# Design review: a 63-residue minibinder against Oceanotoga nicotinamidase-related amidase

The target is a nicotinamidase-related amidase from Oceanotoga, and the site poses a mixed chemical problem. Greasy and aromatic side chains form patches that reward close packing, but lysines and glutamates stand among them, and exposed backbone offers hydrogen bonds. A binder has to cover the first without leaving the second unanswered. All structures and outcomes here are computed predictions, not measurements.

Target sequence: MTKKALIIVDMLKDFCDENGKAYHESYKKIIPNINEIIKSARKNNCLIIFIRHSYRENKFDKSLINFEPICVQNTGGDEIVEDLDFNFKSDYTVFKRRYSAFFSTDLDLILRENNIKELLITGVKTNNCIRATVHDAYYLDYTPYVIEDCVSSKDQLSHEINLKDIDKYFGHVINKEKALEFLERGEI

Starting binder sequence: MPPPTRSSTKAEIIAYYFHLARQEYGLTDPAGDLTPEEAAELAALDGDDDPEYRELMRRLLGR

Structure prediction before any mutation:
């Protein structure tokens, strides 16, 4: 049985809290599904990694010229949403300032030193940080599995198109029931 | 200009990071910073999901 990692991307207060600067209800709605996967991951010796998009509070970031500055340190916006089953003692936290969870982060180091090849990918947004993370995972010779019930974008058409492309070219798209089976049995 | 806190509005955060962007490009004149009205206009747009945000930001930064 190969050890797996559960990657939880940008499930942060600015996206998921009703008072968040970029809130959409579809982001909050996936939280119960993600918690179900977390619970199974803990039972099955799966590494759990929370990815936090996090801009420095007082530093320029070139990406902010094109985008609204959300998920900024010390605003509360970059904090993991409280409804998620985050365990600060056992779970990894990885900070990023670009779309991909791999880009200029220690995610690849964490995964390699734990001998992980298979990734369960959840979070927001399907057409943005999720898509970019899957792309890098593919290029780095990981096998990414996006859990379709655990990813969201406010643009439903873009969400569907990106899942289709992921499933065809970069990895696999599976539903929640298949992901739970994968965690329990180690195979799809 | 004070850095963001938990009480900062979206418009205040945008204005602060616009100020930092101007400094990085050597544009240090405070008169070129966003007015409260300009920051509110940007804050009303849907950021990453709105090409009008990018267009307006680029125009304001380049003035």
């Amino acid at each position: 049985m190969t050890k797996k990692a559960l990657i939880i991307v940008d499930m942060l207060k600015d996206f998921c809290d009703e008072n968040g600067k970029a809130y959409h209800e579809s982001y909050k709605k996936i939280i119960p599904n993600i918690n179900e996967i977390i619970k199974s991951a803990r039972k099955n010796n799966c590494l759990i990694i929370f990815i936090r998009h996090s801009y420095r509070e007082n530093k320029f970031d070139k990406s902010l010229i094109n985008f609204e500055p959300i998920c900024v340190q010390n605003t509360g916006g970059d904090e993991i949403v409280e409804d998620l089953d985050f365990n600060f003692k056992s779970d990894y936290t990885v900070f990023k300032r670009r779309y991909s969870a791999f880009f200029s982060t220690d995610l690849d180091l964490i995964l390699r030193e734990n001998n992980i090849k298979e990734l369960l990918i959840t979070g927001v947004k399907t057409n943005n940080c999720i898509r970019a993370t899957v792309h890098d995972a593919y290029y780095l010779d990981y096998t990414p599995y996006v859990i379709e019930d655990c990813v969201s974008s406010k643009d439903q058409l873009s969400h569907e198109i990106n899942l289709k492309d992921i499933d065809k070219y970069f990895g696999h798209v599976i539903n929640k029931e298949k992901a739970l089976e994968f965690l329990e049995r180690g195979e799809i | 200009m004070p850095p963001p806190t938990r009480s900062s509005t979206k418009a205040e955060i945008i204005a602060y990071y616009f100020h930092l962007a101007r400094q990085e490009y050597g544009l240090t004149d405070p008169a070129g910073d966003l007015t409260p009205e300009e920051a509110a206009e940007l804050a009303a747009l849907d950021g990453d999901d709105d090409p009008e945000y990018r267009e307006l930001m680029r125009r304001l930064l380049g003035r």

The binder meets the target through its N-terminal loop, helix 1, an acidic loop and helix 3. On the target, F60, L64, I65, P69 and V72 supply much of the greasy surface, while K21, E68, K125 and K154 supply charge.

## 1. I14→P + L61→M

In the starting design, the first running best, binder I14 lies in helix 1 and packs against target P69. L61, in helix 3, packs against I65. This design is predicted to bind worse, so neither edit is kept. Neither new residue has a reliably predicted placement. Proline tends to disrupt helices, which may be the problem at position 14, though the pairing leaves the methionine's share open.

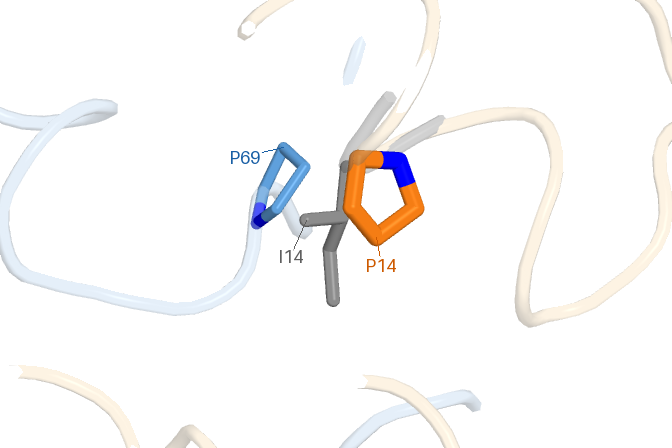
Binder I14→P beside target P69, with the old side chain gray, the new one orange and the target blue. Dashes in these pictures mark polar contacts in a single prediction; a bond that most other predictions lack is treated as absent in the text.

## 2. T9→S + E24→D

T9, in the N-terminal loop, makes only marginal contact with target K21. E24, in helix 1, lies against the ring of F60. The pair is expected to hurt binding, and the running best stands. S9 touches K21 as lightly as T9 did, while D24 now only grazes F60. Aspartate is one carbon shorter than glutamate, which probably costs it that contact.

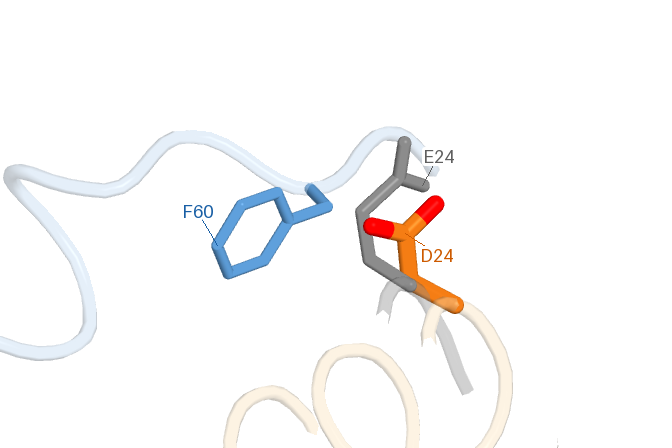
Binder E24→D beside target F60.

## 3. Y17→A + Y25→V

Both tyrosines are in helix 1. The Y17 side chain hydrogen-bonds to the backbone of target R56 and E57 and packs on E57, L64, P69 and V72; Y25 packs on I65. Together the edits are predicted to weaken binding greatly, and they are dropped. The model places neither new side chain with confidence. Alanine and valine are much smaller than tyrosine and have no ring, so they probably fill far less of this surface.

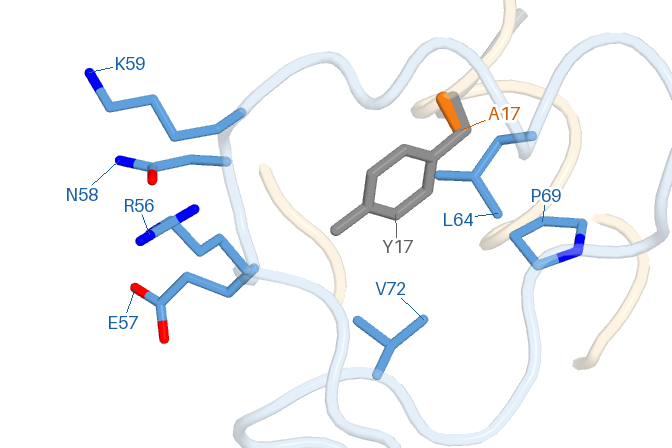
Binder Y17→A, laid onto the earlier design's pose, near target R56, E57, L64, P69 and V72.

## 4. D49→E + R54→E

D49, in the acidic loop, comes only loosely near target K125 and K154. R54, in helix 3, packs on N66. This design is predicted to bind about as well as the running best, which remains in place. E49 forms a salt bridge with K125 and packs on K154, E54 still packs on N66, and G47 gains a backbone-to-backbone hydrogen bond with E68. The contacts do not explain why these additions bring no predicted gain.

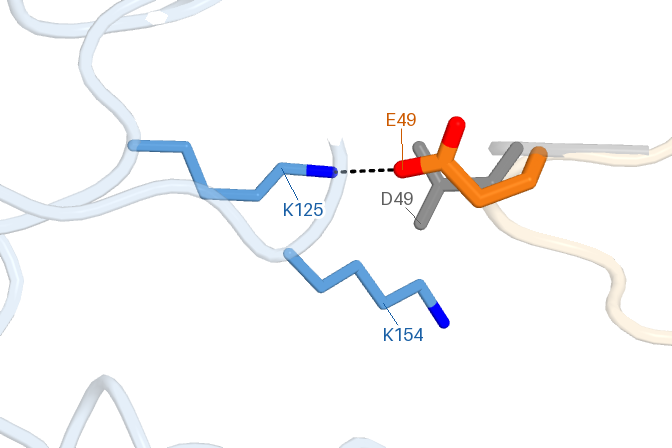
Binder D49→E near target K125 and K154.

## 5. T5→Q + Y53→L

T5 sits in the N-terminal loop, scarcely in contact with target N74 and T75. Y53, in helix 3, packs across N66, F67 and E68. The combination is predicted to destabilize the complex severely, and the running best is unchanged. Neither replacement settles into a trustworthy position. Leucine is greasy but lacks tyrosine's aromatic ring and hydroxyl, a plausible loss on a surface that is part aromatic, part polar.

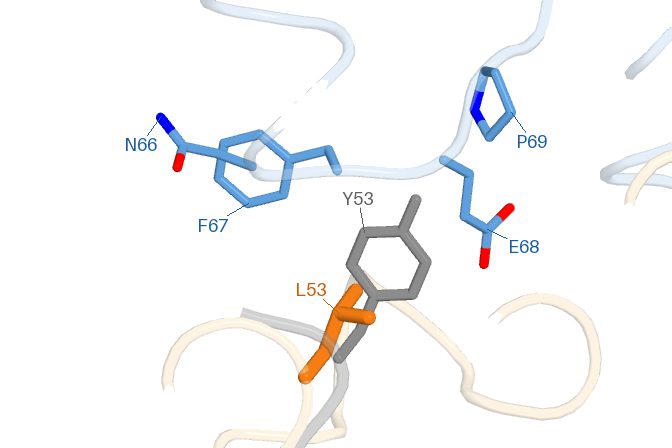
Binder Y53→L near target N66, F67, E68 and P69.

## 6. Y17→F + E24→H

Y17 again starts with its hydrogen bonds to the backbone of target R56 and E57 and its packing on E57, L64, P69 and V72. E24 packs on F60. This design is predicted to bind better, and both edits carry forward into a new running best. F17 gives up the hydrogen bonds but keeps all the packing, and H24 still packs on F60. The ring at position 17 may matter more than its hydroxyl, though the gain cannot be divided between the two edits.

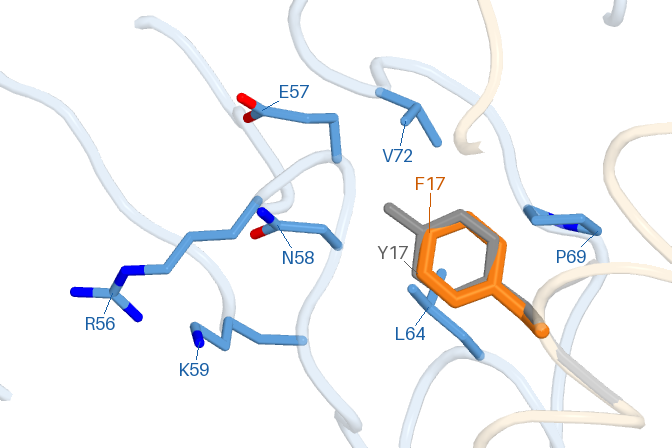
Binder Y17→F near target R56, E57, L64, P69 and V72.

## 7. D48→S + M57→R

D48, in the acidic loop, forms a salt bridge with target K125, although it also sits near the like-charged E68. M57, in helix 3, packs on I65. The edits are expected to hurt binding badly, and neither is retained. No dependable placement emerges for S48 or R57. A likely reason is misplaced charge: serine cannot pair with K125, and arginine brings a charge to greasy I65.

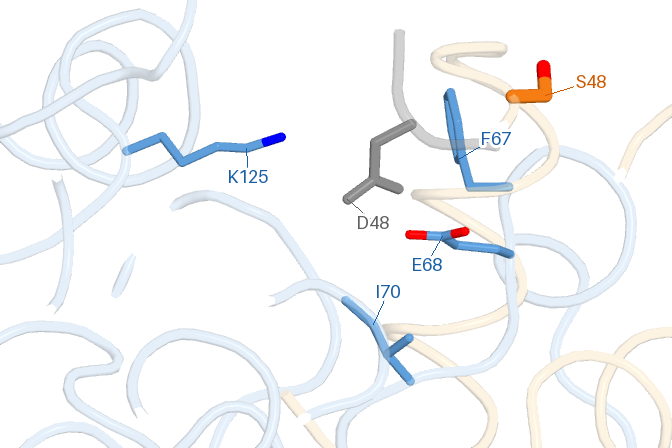
Binder D48→S, laid onto the earlier design's pose, near target F67, E68, I70 and K125.

## 8. K10→M + H24→Y

K10, in helix 1, forms a salt bridge with target E68 and packs on it, while its side chain also hydrogen-bonds to the backbone of K21. H24 packs on F60. This pair is predicted to weaken binding by a wide margin, so K10 and H24 both stay. The poses of M10 and Y24 are too uncertain to read. Methionine carries no charge to answer E68, which may account for some of the loss; the tyrosine's part is unresolved.

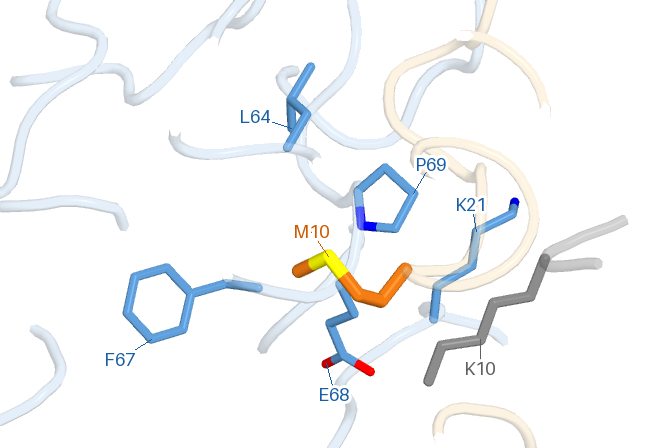
Binder K10→M, laid onto the earlier design's pose, near target K21, L64, F67, E68 and P69.

## 9. Y25→H + L61→E

Y25 in helix 1 now packs on both F60 and I65 of the target, and L61 in helix 3 packs on I65. Binding is predicted to be far worse with these edits, and the running best holds. Neither H25 nor E61 can be placed confidently. Both replacements are more polar than the residues they displace, a probable mismatch with I65.

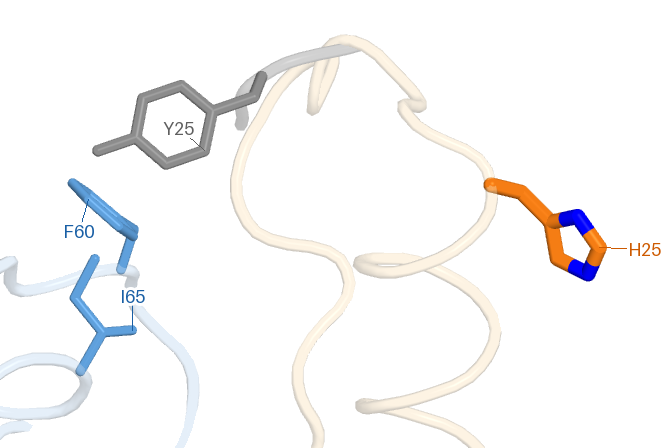
Binder Y25→H, laid onto the earlier design's pose, near target F60 and I65.

## 10. I13→Q + M57→F

I13, in helix 1, packs on target K21 and P69. M57, in helix 3, packs on I65. The design is predicted to strengthen binding, and both edits join the running best. The Q13 side chain hydrogen-bonds to K21 and to the backbone of P69 while still packing on K21. F57 keeps its hold on I65, and nearby R58 now packs on I65 and hydrogen-bonds to N66. D46 is no longer close to like-charged E68. Glutamine can satisfy polar groups that isoleucine cannot, a reasonable partial explanation, but the edits are not separated.

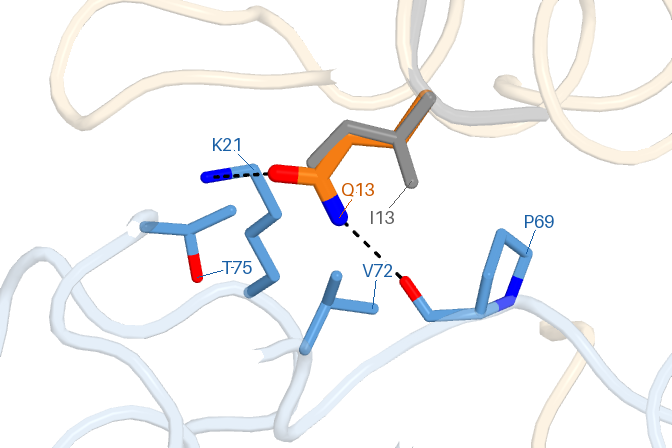
Binder I13→Q near target K21, P69, V72 and T75.

## 11. S8→D + R58→H

S8, in the N-terminal loop, uses its backbone to hydrogen-bond to target K21. R58, in helix 3, packs on I65 and hydrogen-bonds to N66. These edits are predicted to bind worse and are not kept. D8 only brushes K21. H58 retains the bond to N66 and adds one to the backbone of I65, but loses its packing there. K10 no longer packs on E68, nor Y25 on I65, and D46 returns to E68's like charge. Histidine is smaller than arginine, which may explain the lost packing at position 58.

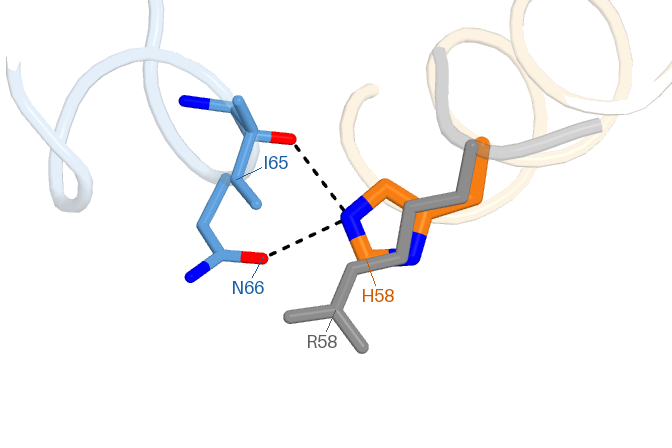
Binder R58→H near target I65 and N66.

## 12. Y16→F + G62→F

Y16, in helix 1, packs on target N58. G62, near the end of helix 3, has no lasting contact with the target. This design is predicted to stabilize the complex, and both edits enter the running best. F16 still packs on N58, F62 finds no steady partner, and L20 regains packing on F60. D46 is again near E68. These small changes do not clearly explain the improvement.

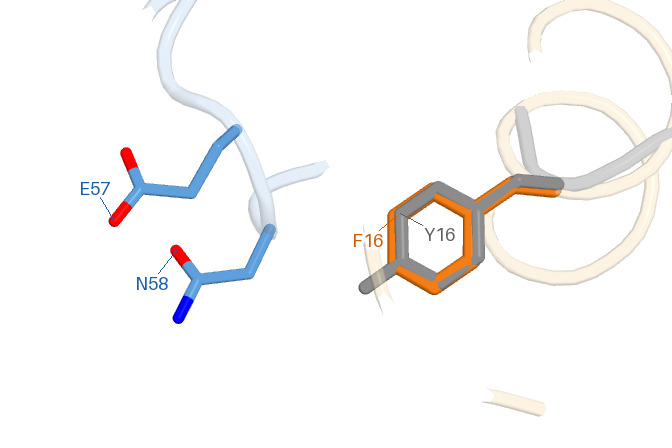
Binder Y16→F near target E57 and N58.

## 13. T5→I + Y25→M

T5 touches target N74 and T75 only lightly, while Y25 packs on F60 and I65. The predicted effect is a large loss of binding, and the running best is untouched. I5 grazes N74, and M25 has no stable contact at all. R6 loses its backbone-to-backbone hydrogen bond with N74 and moves away from like-charged K13, S8 loses its bond to K21, and D48 gains a salt bridge with K154. Methionine has no aromatic ring to set against F60, a likely weakness.

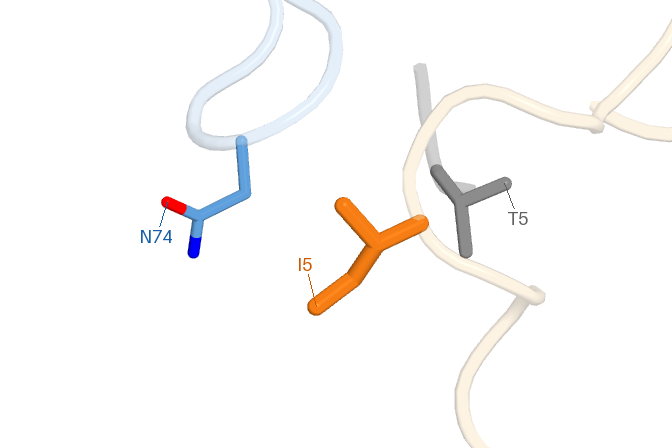
Binder T5→I near target N74.

## 14. T9→P + A21→S

T9 in the N-terminal loop makes slight contact with target K21, and A21 in helix 1 packs on F60. Together these edits are predicted to destabilize the complex strongly, so they go no further. P9 has no steady contact. S21 still packs on F60, but K10 loses its packing on E68 and L20 its packing on F60. Serine's hydroxyl may suit F60 less well than alanine's methyl, though proline could equally be responsible.

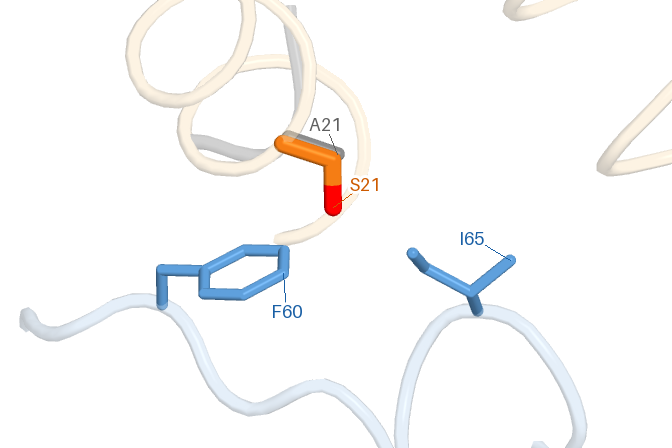
Binder A21→S near target F60 and I65.

## 15. T9→I + F57→H

T9 has the same faint contact with target K21, and F57 packs on I65 from helix 3. This design is expected to hurt binding substantially, and the running best stays as it is. I9 makes no lasting contact. H57 still packs on I65 and hydrogen-bonds to its backbone. R6 trades its contacts with N74 and T75 for a hydrogen bond to the backbone of G20, Q13 packs on P69, and I14 shifts to E68. Histidine is more polar than phenylalanine, so it probably suits I65 less well.

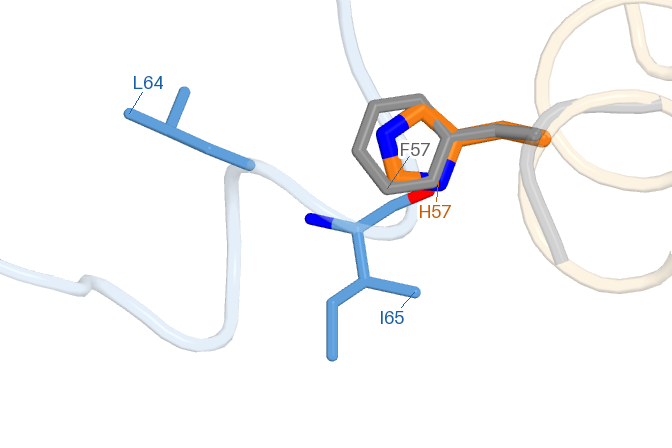
Binder F57→H near target L64 and I65.

## The design that stands

The overall best is the design from section 12. It carries Y16→F, Y17→F, E24→H, I13→Q, M57→F and G62→F, and is predicted to bind far better than the start, with a confidently modelled interface.

Final binder sequence: MPPPTRSSTKAEQIAFFFHLARQHYGLTDPAGDLTPEEAAELAALDGDDDPEYRELFRRLLFR

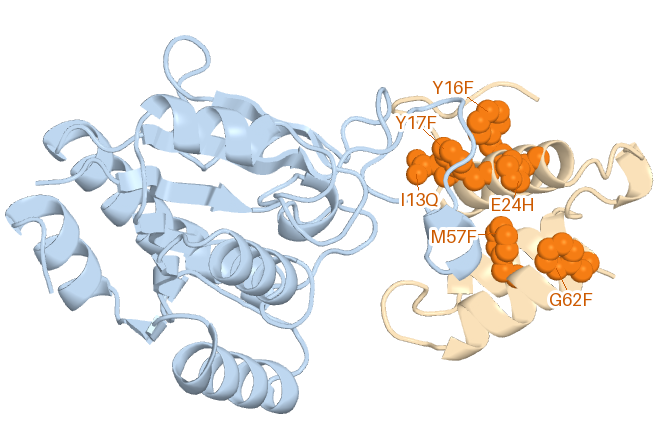
The whole final complex, with the target pale blue, the binder pale orange and the side chains that differ from the start as orange spheres.

## What this target wants from a binder

The predictions favor broad, ring-bearing side chains over the greasy patches. Position 17 keeps its packing on L64, P69 and V72 as phenylalanine, while alanine appears in a far weaker design. Position 25 favors tyrosine against F60 and I65: valine, histidine and methionine all come with large predicted losses, each alongside another edit. Y53 also looks worth keeping, on the evidence of one paired change. At position 57, phenylalanine is favored over I65, and arginine and histidine look like poor choices.

Around these patches, charge and polarity need matching. K10 answers E68, and D48 answers K125; designs that replace either lose heavily, though never through that edit alone. Position 49 seems to accept aspartate or glutamate. Glutamine at position 13 suits K21 and the backbone of P69, and arginine at 58 is favored over histidine. At position 24, histidine features in a gain, while aspartate and tyrosine feature in losses.

What the predictions advise against is proline within helix 1, acid facing I65 from position 61, and casual changes to T9, whose light contact belies three losing pairs. Since every design joins two edits, each of these preferences would be firmer if tested singly.